Mutations in a minibinder directed at a DUF302 domain-containing protein

The target is a DUF302 domain-containing protein from Alphaproteobacteria.

Target sequence: MQVIPSSQSFDKLVESLKTAIASHKMGLVTQACGSCGAKAQGYDIPGNFVAGVFRNDFARRLFAIHVPAGIEAPIRFYVTENADGTATLTYRLPSAIFAAYEVPALAPLGTELDEIFTAITKDAVK

Starting binder sequence: GSYEEEQRQFQLFLIIGDLFEEKGDEEAIEEIKEEIVDELAKSIYNNFVEVDKEEDVKNFLYGAGLSEKQAEIVAEEVLDRLEELKNQ

Folding the sequences together gives this model.
Amino acid sequence: MQVIPSSQSFDKLVESLKTAIASHKMGLVTQACGSCGAKAQGYDIPGNFVAGVFRNDFARRLFAIHVPAGIEAPIRFYVTENADGTATLTYRLPSAIFAAYEVPALAPLGTELDEIFTAITKDAVK
Amino acid sequence: GSYEEEQRQFQLFLIIGDLFEEKGDEEAIEEIKEEIVDELAKSIYNNFVEVDKEEDVKNFLYGAGLSEKQAEIVAEEVLDRLEELKNQ
């Protein structure tokens, strides 16, 4: 599990994350703002945002290697608001996610995606 | 969304990517406008909170493997349809 603190506010880190995903030409294909949903129902909770990252070519490779691992797509980033008003970016490395399947052929794909997700993270938390 | 909605979104991304690869930009865009834009807009409308900007729609479309130029053109059509859905 990668847990990366940022000095940015929740809103700023969410926007930086979206920009970083786009700059790496990955799709932001799902998103959920848990704090937004709670606020709409009258509950104030700390910022809570999930982003699902996906691209067709990686998905095709994943399915060609091991269809059951497809449940892991889209691979998610998680942004949470800290008590001091800063925010934290959390994700699991794709290689760690795929290792649980014990399918050696997934490892090169996992490593390639690790490089992309790590680069997105560095750009998002800058 | 439901499992069925996520599988449908994946199928839409495959169709869109294949259209651009097989037919070229002009023809692919016409087919997307006529047959796919509504389903894309509904998928975004039902699964995303506060999609107000072209950038958000472009970010979604990169999931289909589109170039920035391709994503920009498709995103304009999708955003127009999203505005219609919000005004129902």
């Amino acid at each position: 599990m990668q847990v990366i603190p940022s000095s940015q506010s929740f809103d700023k880190l969410v926007e930086s994350l979206k920009t970083a995903i786009a700059s790496h030409k990955m799709g932001l294909v799902t998103q959920a703002c848990g704090s937004c949903g709670a606020k709409a129902q009258g509950y104030d909770i700390p910022g809570n945002f999930v982003a699902g990252v996906f691209r067709n070519d990686f998905a095709r490779r994943l399915f060609a290697i091991h269809v059951p691992a497809g449940i892991e797509a889209p691979i998610r980033f998680y942004v949470t608001e800290n008590a001091d008003g800063t925010a934290t970016l959390t994700y699991r490395l794709p290689s760690a996610i795929f290792a649980a399947y014990e399918v050696p052929a997934l490892a090169p794909l996992g490593t390639e995606l690790d490089e992309i997700f790590t680069a997105i993270t560095k750009d998002a938390v800058k | 969304g439901s499992y069925e909605e996520e599988q449908r979104q994946f199928q839409l991304f495959l169709i869109i990517g294949d259209l651009f690869e097989e037919k070229g930009d002009e023809e692919a865009i016409e087919e997307i406008k006529e047959e796919i834009v509504d389903e894309l807009a509904k998928s975004i409308y039902n699964n995303f909170v506060e999609v107000d900007k072209e950038e958000d729609v472009k970010n979604f479309l990169y999931g289909a493997g589109l170039s920035e130029k391709q994503a920009e053109i498709v995103a304009e059509e999708v955003l127009d349809r999203l505005e219609e859905l919000k005004n129902q």

All structures and binding outcomes here are computer predictions rather than measurements.

1. With tyrosine in place of the binder's Phe13 and valine in place of Leu14, the modelled interaction got weaker. Phe13 had rested against the target's Val29 and Phe54, and Leu14 against its Arg60. The mutant had no reliable pose, and either the added hydroxyl or the shorter side chain could have been responsible.

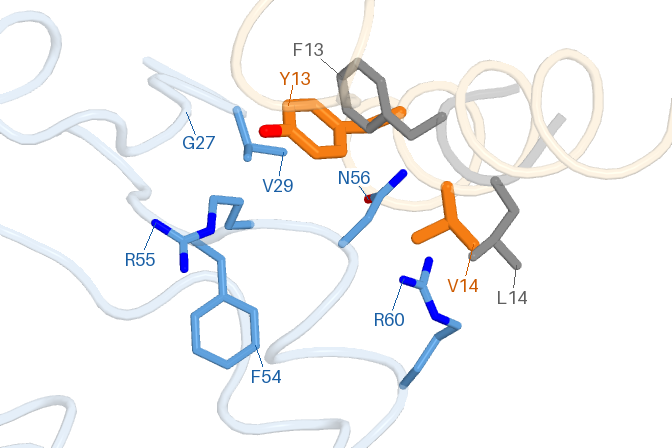
Tyrosine at 13 and valine at 14 near the target's Val29, Phe54 and Arg60, with old side chains gray, new ones orange and target residues blue. Only one of the repeated predictions is pictured each time, with dashes for its possible hydrogen bonds; the text goes by what most predictions agree on, which may be fewer bonds.

2. Isoleucine in place of Phe13, on its own, was disfavored by the calculation. No dependable pose emerged. Since isoleucine is also nonpolar, the target's Val29 and Phe54 probably suited the flat phenyl ring in particular.

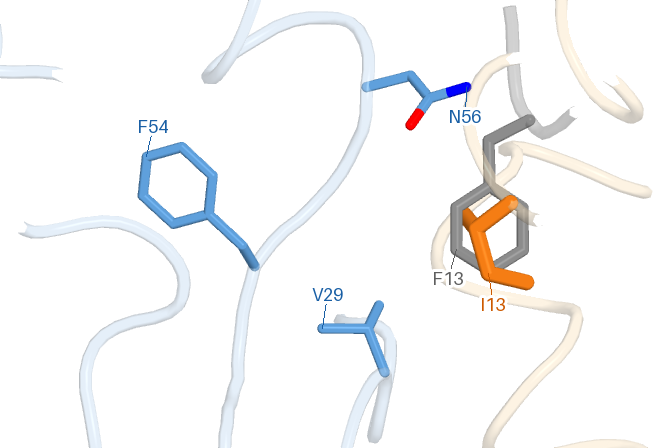
Isoleucine at 13 with the target's Val29, Phe54 and Asn56.

3. A mutant with asparagine in place of Gly63 and lysine in place of Ala64 was predicted to bind more weakly. Both original residues, in the binder's third helix, had hydrogen-bonded through their backbones to the target's Asn56. Larger side chains may have obstructed so close an approach, though the new pose was uncertain.

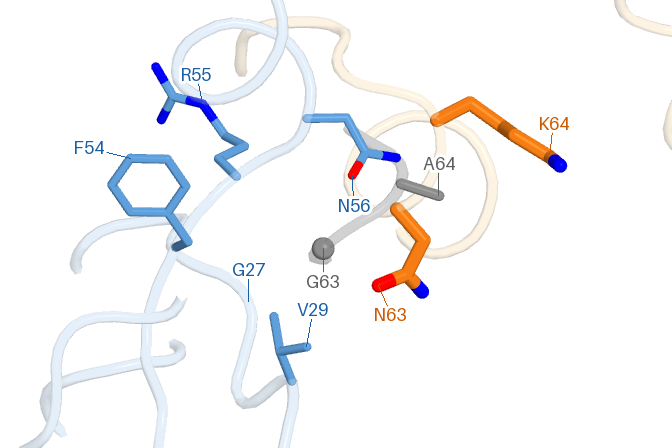
Asparagine at 63 and lysine at 64 near the target's Arg55 and Asn56.

4. Tryptophan in place of Tyr62, with lysine in place of Glu68, weakened the modelled interaction and left no credible pose. Tyr62 had lain against the target's Ala22 and Lys25, while Glu68 formed a salt bridge with that lysine. Charge reversal and extra bulk were both plausible causes.

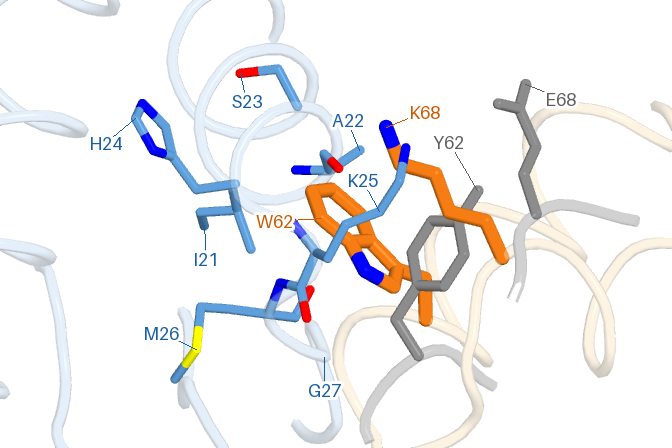
Tryptophan at 62 and lysine at 68, overlaid on the earlier pose, near the target's Ala22 and Lys25.

5. The calculation disfavored valine in place of Leu14 combined with threonine in place of Asp18. Leu14 had leaned on the target's Arg60, which Asp18 only grazed. Both replacements are β-branched and tend to suit helices poorly, which might explain why the mutant could not be placed with confidence.

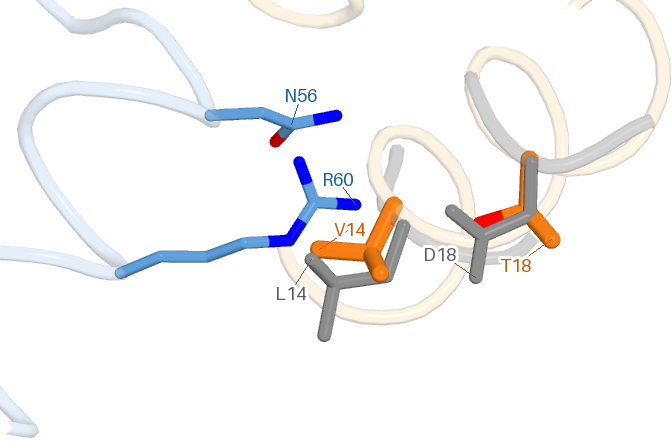
Valine at 14 and threonine at 18, overlaid on the earlier pose, with the target's Asn56 and Arg60.

6. Histidine in place of Asn59 was predicted to loosen binding. The asparagine's backbone had hydrogen-bonded to that of Leu28, in a target strand. The mutant lacked a trustworthy pose, perhaps because a ring was too bulky so near the strand.

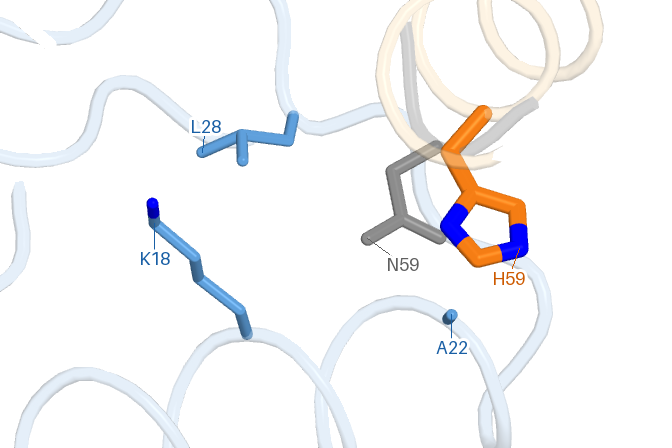
Histidine at 59 with the target's Lys18, Ala22 and Leu28.

7. With threonine in place of Leu14 and proline in place of Ala64, the modelled interaction got weaker and the pose became uncertain. Threonine offered less nonpolar surface to the target's Arg60. Proline may have distorted the helical backbone that had bonded to the target's Asn56.

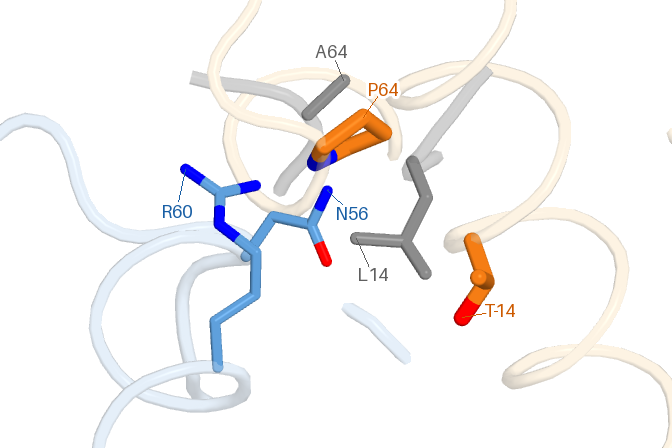
Threonine at 14 and proline at 64 with the target's Asn56 and Arg60.

8. A mutant with serine in place of Asn59 and lysine in place of Leu61 was predicted to bind far more tightly, and became the running best. Ser59 hydrogen-bonded to the backbone of the target's Leu28, while position 61 made no persistent contact before or after. The binder shifted, bringing its Glu6 against the target's Thr30 and Pro74, and its Gln9 against Thr30. Phe10, Phe13 and Leu14 lost contact with the target's Phe63, Phe54 and Arg60, respectively. A small polar side chain at 59 may have allowed this new seating, but neither mutation was tested alone.

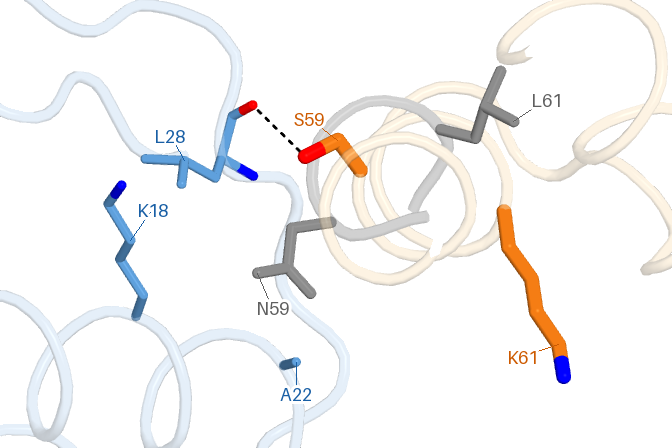
Serine at 59 and lysine at 61, with the target's Lys18, Ala22 and Leu28.

9. Tyrosine in place of Phe10, with glycine in place of Ser59, was strongly disfavored by the calculation. Phe10 had occupied a largely nonpolar patch formed by the target's Val29, Phe54, Arg55, Ala59 and Ala73. No reliable pose remained. The patch may have resisted a hydroxyl, or losing the serine side chain may have loosened the hold on the target's Leu28.

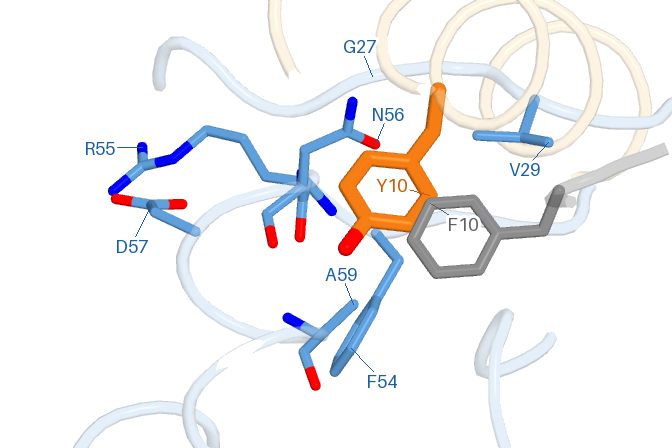
Tyrosine at 10, overlaid on the earlier pose, near the target's Val29, Phe54 and Ala59.

10. Histidine in place of Phe48 strengthened the modelled interaction and was carried forward. In the shifted pose, this loop residue had touched the target's Cys36, Gly37 and Ala40. Histidine gave up Ala40, while the neighboring Asn47 gained a hydrogen bond to the backbone of the target's Gln31. The smaller, more polar ring may have let the loop settle against that strand.

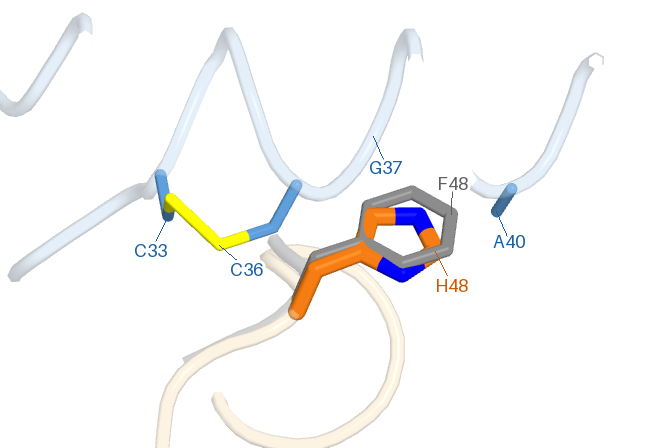
Histidine at 48 with the target's Cys33, Cys36, Gly37 and Ala40.

11. Predicted binding was much weaker with aspartate in place of Glu21 and histidine in place of Glu55, and the pose was unresolved. Glu21 had only brushed the target's Arg60. Glu55 had packed against the target's Lys18 and Leu28, formed a salt bridge with Lys18 and hydrogen-bonded to Gln31, so losing its carboxylate was the likelier cause.

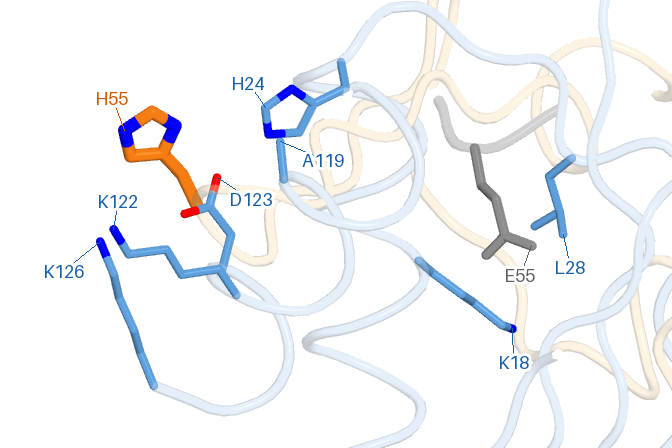
Histidine at 55, overlaid on the earlier pose, near the target's Lys18 and Leu28.

12. Valine in place of Asn47, with tyrosine in place of Glu50, made the modelled interaction much weaker. Valine kept the contact with the target's Ala32 and the backbone bond to Cys33, but lost the hydrogen bond to Gln31. Glu50's backbone bond to the target's Lys18 gave way to glancing contacts. Farther off, the binder's Tyr3 and Gln7 left the target's Ile71, and Phe10 left Ala59, suggesting that the lost polar bonds had helped align the whole binder.

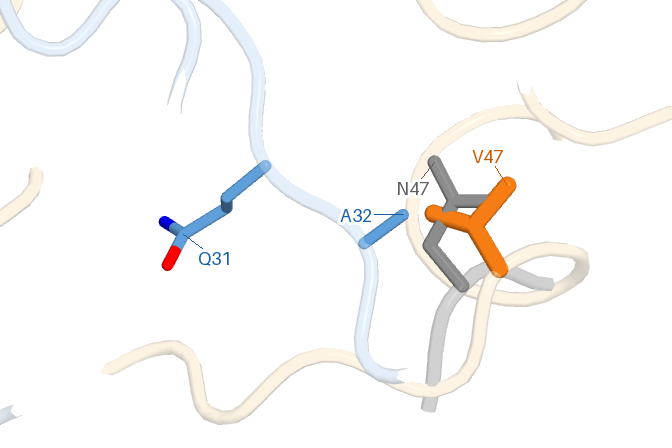
Valine at 47 with the target's Gln31 and Ala32.

13. The calculation strongly disfavored asparagine in place of Glu50 together with leucine in place of Tyr62. Glu50 had bonded to the target's Lys18, and Tyr62 had covered its Ala22, Lys25 and Met26. That bond used the binder's backbone, so it did not explain a need for glutamate. Without a credible pose, the cause stayed open.

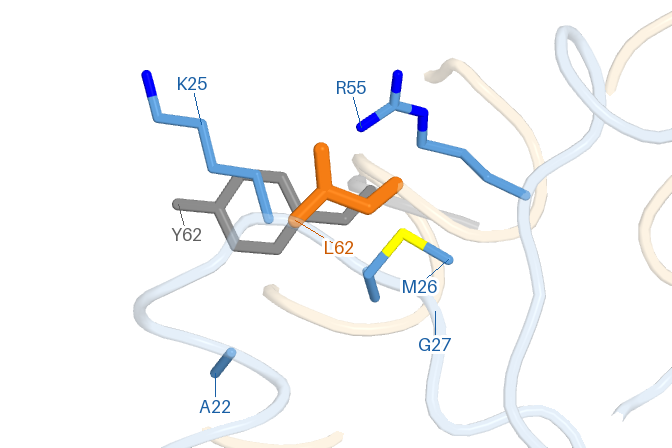
Leucine at 62, overlaid on the earlier pose, near the target's Ala22, Lys25 and Met26.

14. With leucine in place of Phe10 and serine in place of Tyr62, the binder was predicted to bind more tightly, and both mutations joined the running best. Leu10 kept the target's Val29, Phe54, Ala59, Ala73 and Pro74 but not Arg55. Ser62 kept the target's Lys25 and Met26 but not Ala22. The binder's Leu14 reached the target's Ala59, while Tyr3 lost its packing and hydrogen bond with Ile71. Smaller side chains may have permitted a closer fit, although their separate contributions were unknown.

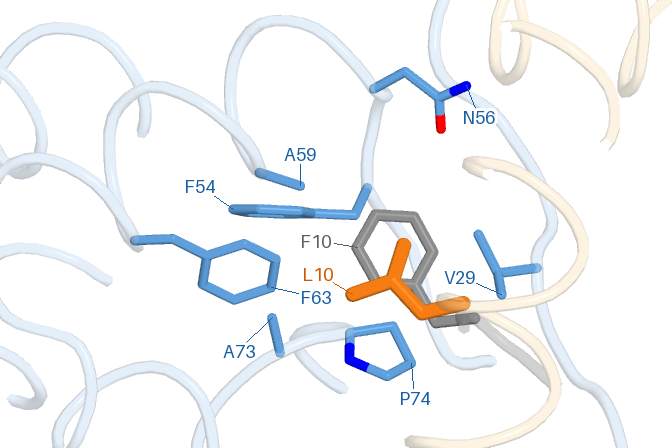
Leucine at 10 among the target's Val29, Phe54, Ala59, Ala73 and Pro74.

15. Methionine in place of Leu10 greatly weakened the modelled interaction, leaving no dependable pose. The target's patch around Val29 and Phe54 had accepted both phenylalanine and leucine. It apparently required shape as well as hydrophobicity, which the flexible, unbranched methionine may have failed to supply.

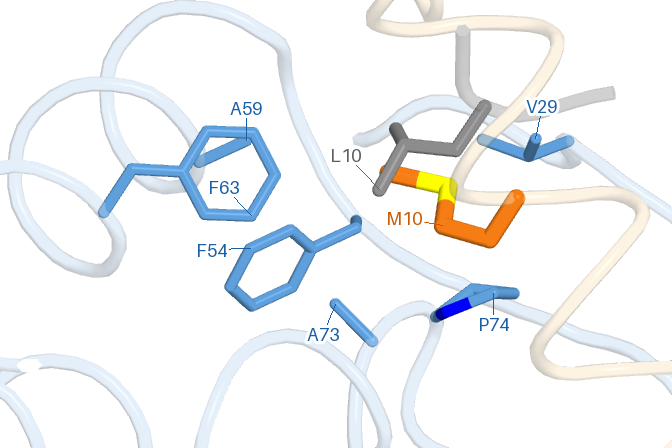
Methionine at 10 with the target's Val29, Phe54, Ala59 and Pro74.

16. A mutant with isoleucine in place of Gly1 and histidine in place of Phe13 was predicted to bind much more weakly. Gly1 had scarcely met the target's Ala32, whereas Phe13 had packed against its Val29 and made a backbone hydrogen bond to Asn56. The pose was uncertain, but the result agreed with the tyrosine and isoleucine mutants at 13 in suggesting a need for a nonpolar ring.

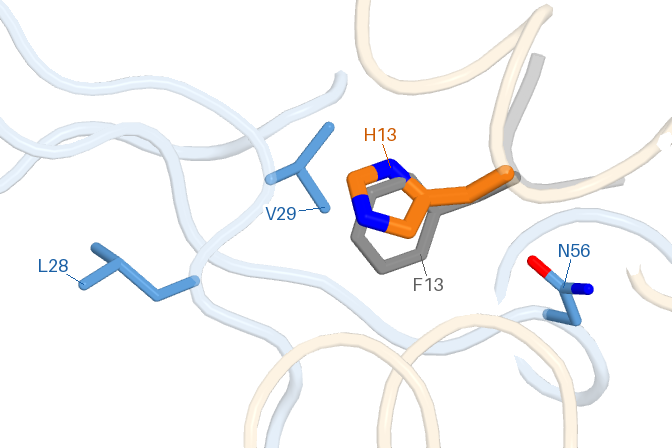
Histidine at 13, overlaid on the earlier pose, with the target's Leu28, Val29 and Asn56.

17. Lysine in place of Tyr3, with threonine in place of Val49, left predicted binding essentially unchanged, and neither was kept. Tyr3 had rested on the target's Arg76, which lysine only skimmed. Thr49 retained the target's Gln31 and Ala32 but lost Cys33. The binder's Glu6 gained packing against Arg76, possibly offsetting these losses.

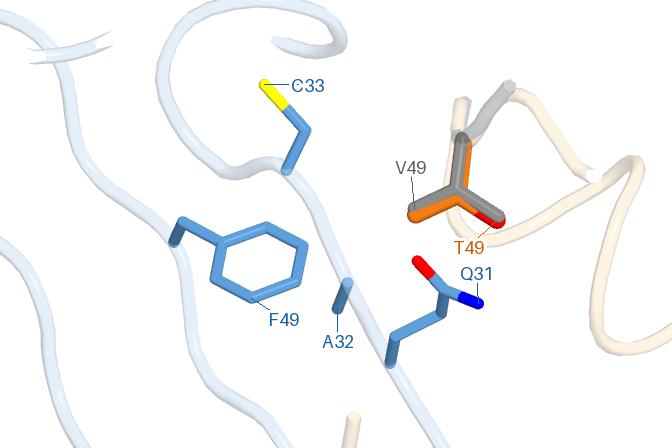
Threonine at 49 with the target's Gln31, Ala32 and Cys33.

The best design overall was mutant 14, predicted to bind far more tightly than the start and with a confidently modelled interface. It carried Leu10, His48, Ser59, Lys61 and Ser62.

Final binder sequence: GSYEEEQRQLQLFLIIGDLFEEKGDEEAIEEIKEEIVDELAKSIYNNHVEVDKEEDVKSFKSGAGLSEKQAEIVAEEVLDRLEELKNQ

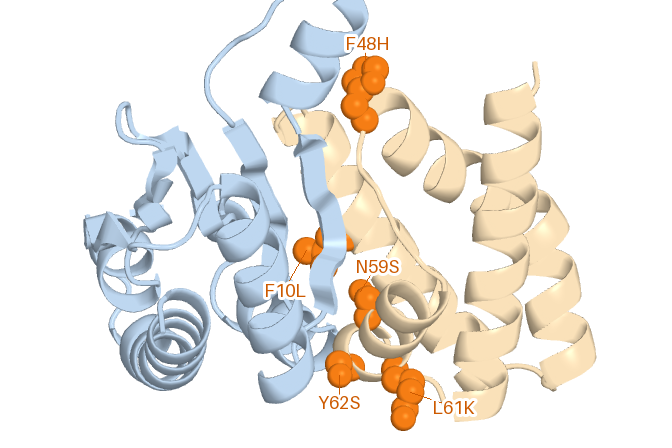
The final complex, with the target pale blue, the binder pale orange and side chains that differ from the start as orange spheres.

For this target, the predictions favored a first helix with well-fitted nonpolar side chains: leucine at 10 against the target's Val29, Phe54, Ala59, Ala73 and Pro74, phenylalanine at 13 on Val29, and leucine at 14 beside Ala59 and Phe63. Polar groups surrounded this core. The binder's Glu6, Asp18 and Glu55 paired with the target's Arg76, Arg60 and Lys18, respectively, while Asn47 and Ser59 bonded to its backbone at Gln31 and Leu28. Histidine was preferred to phenylalanine at 48, and small residues at 59, 62 and 63 accompanied the best fit.

The clearest changes to avoid, each disfavored on its own, were methionine at 10, isoleucine at 13 and histidine at 59. Paired mutations also argued, less directly, against polar rings at 10 or 13, β-branched residues at 14, glycine at 59, bulky side chains at 62 to 64, and replacing Asn47, Glu50 or Glu55.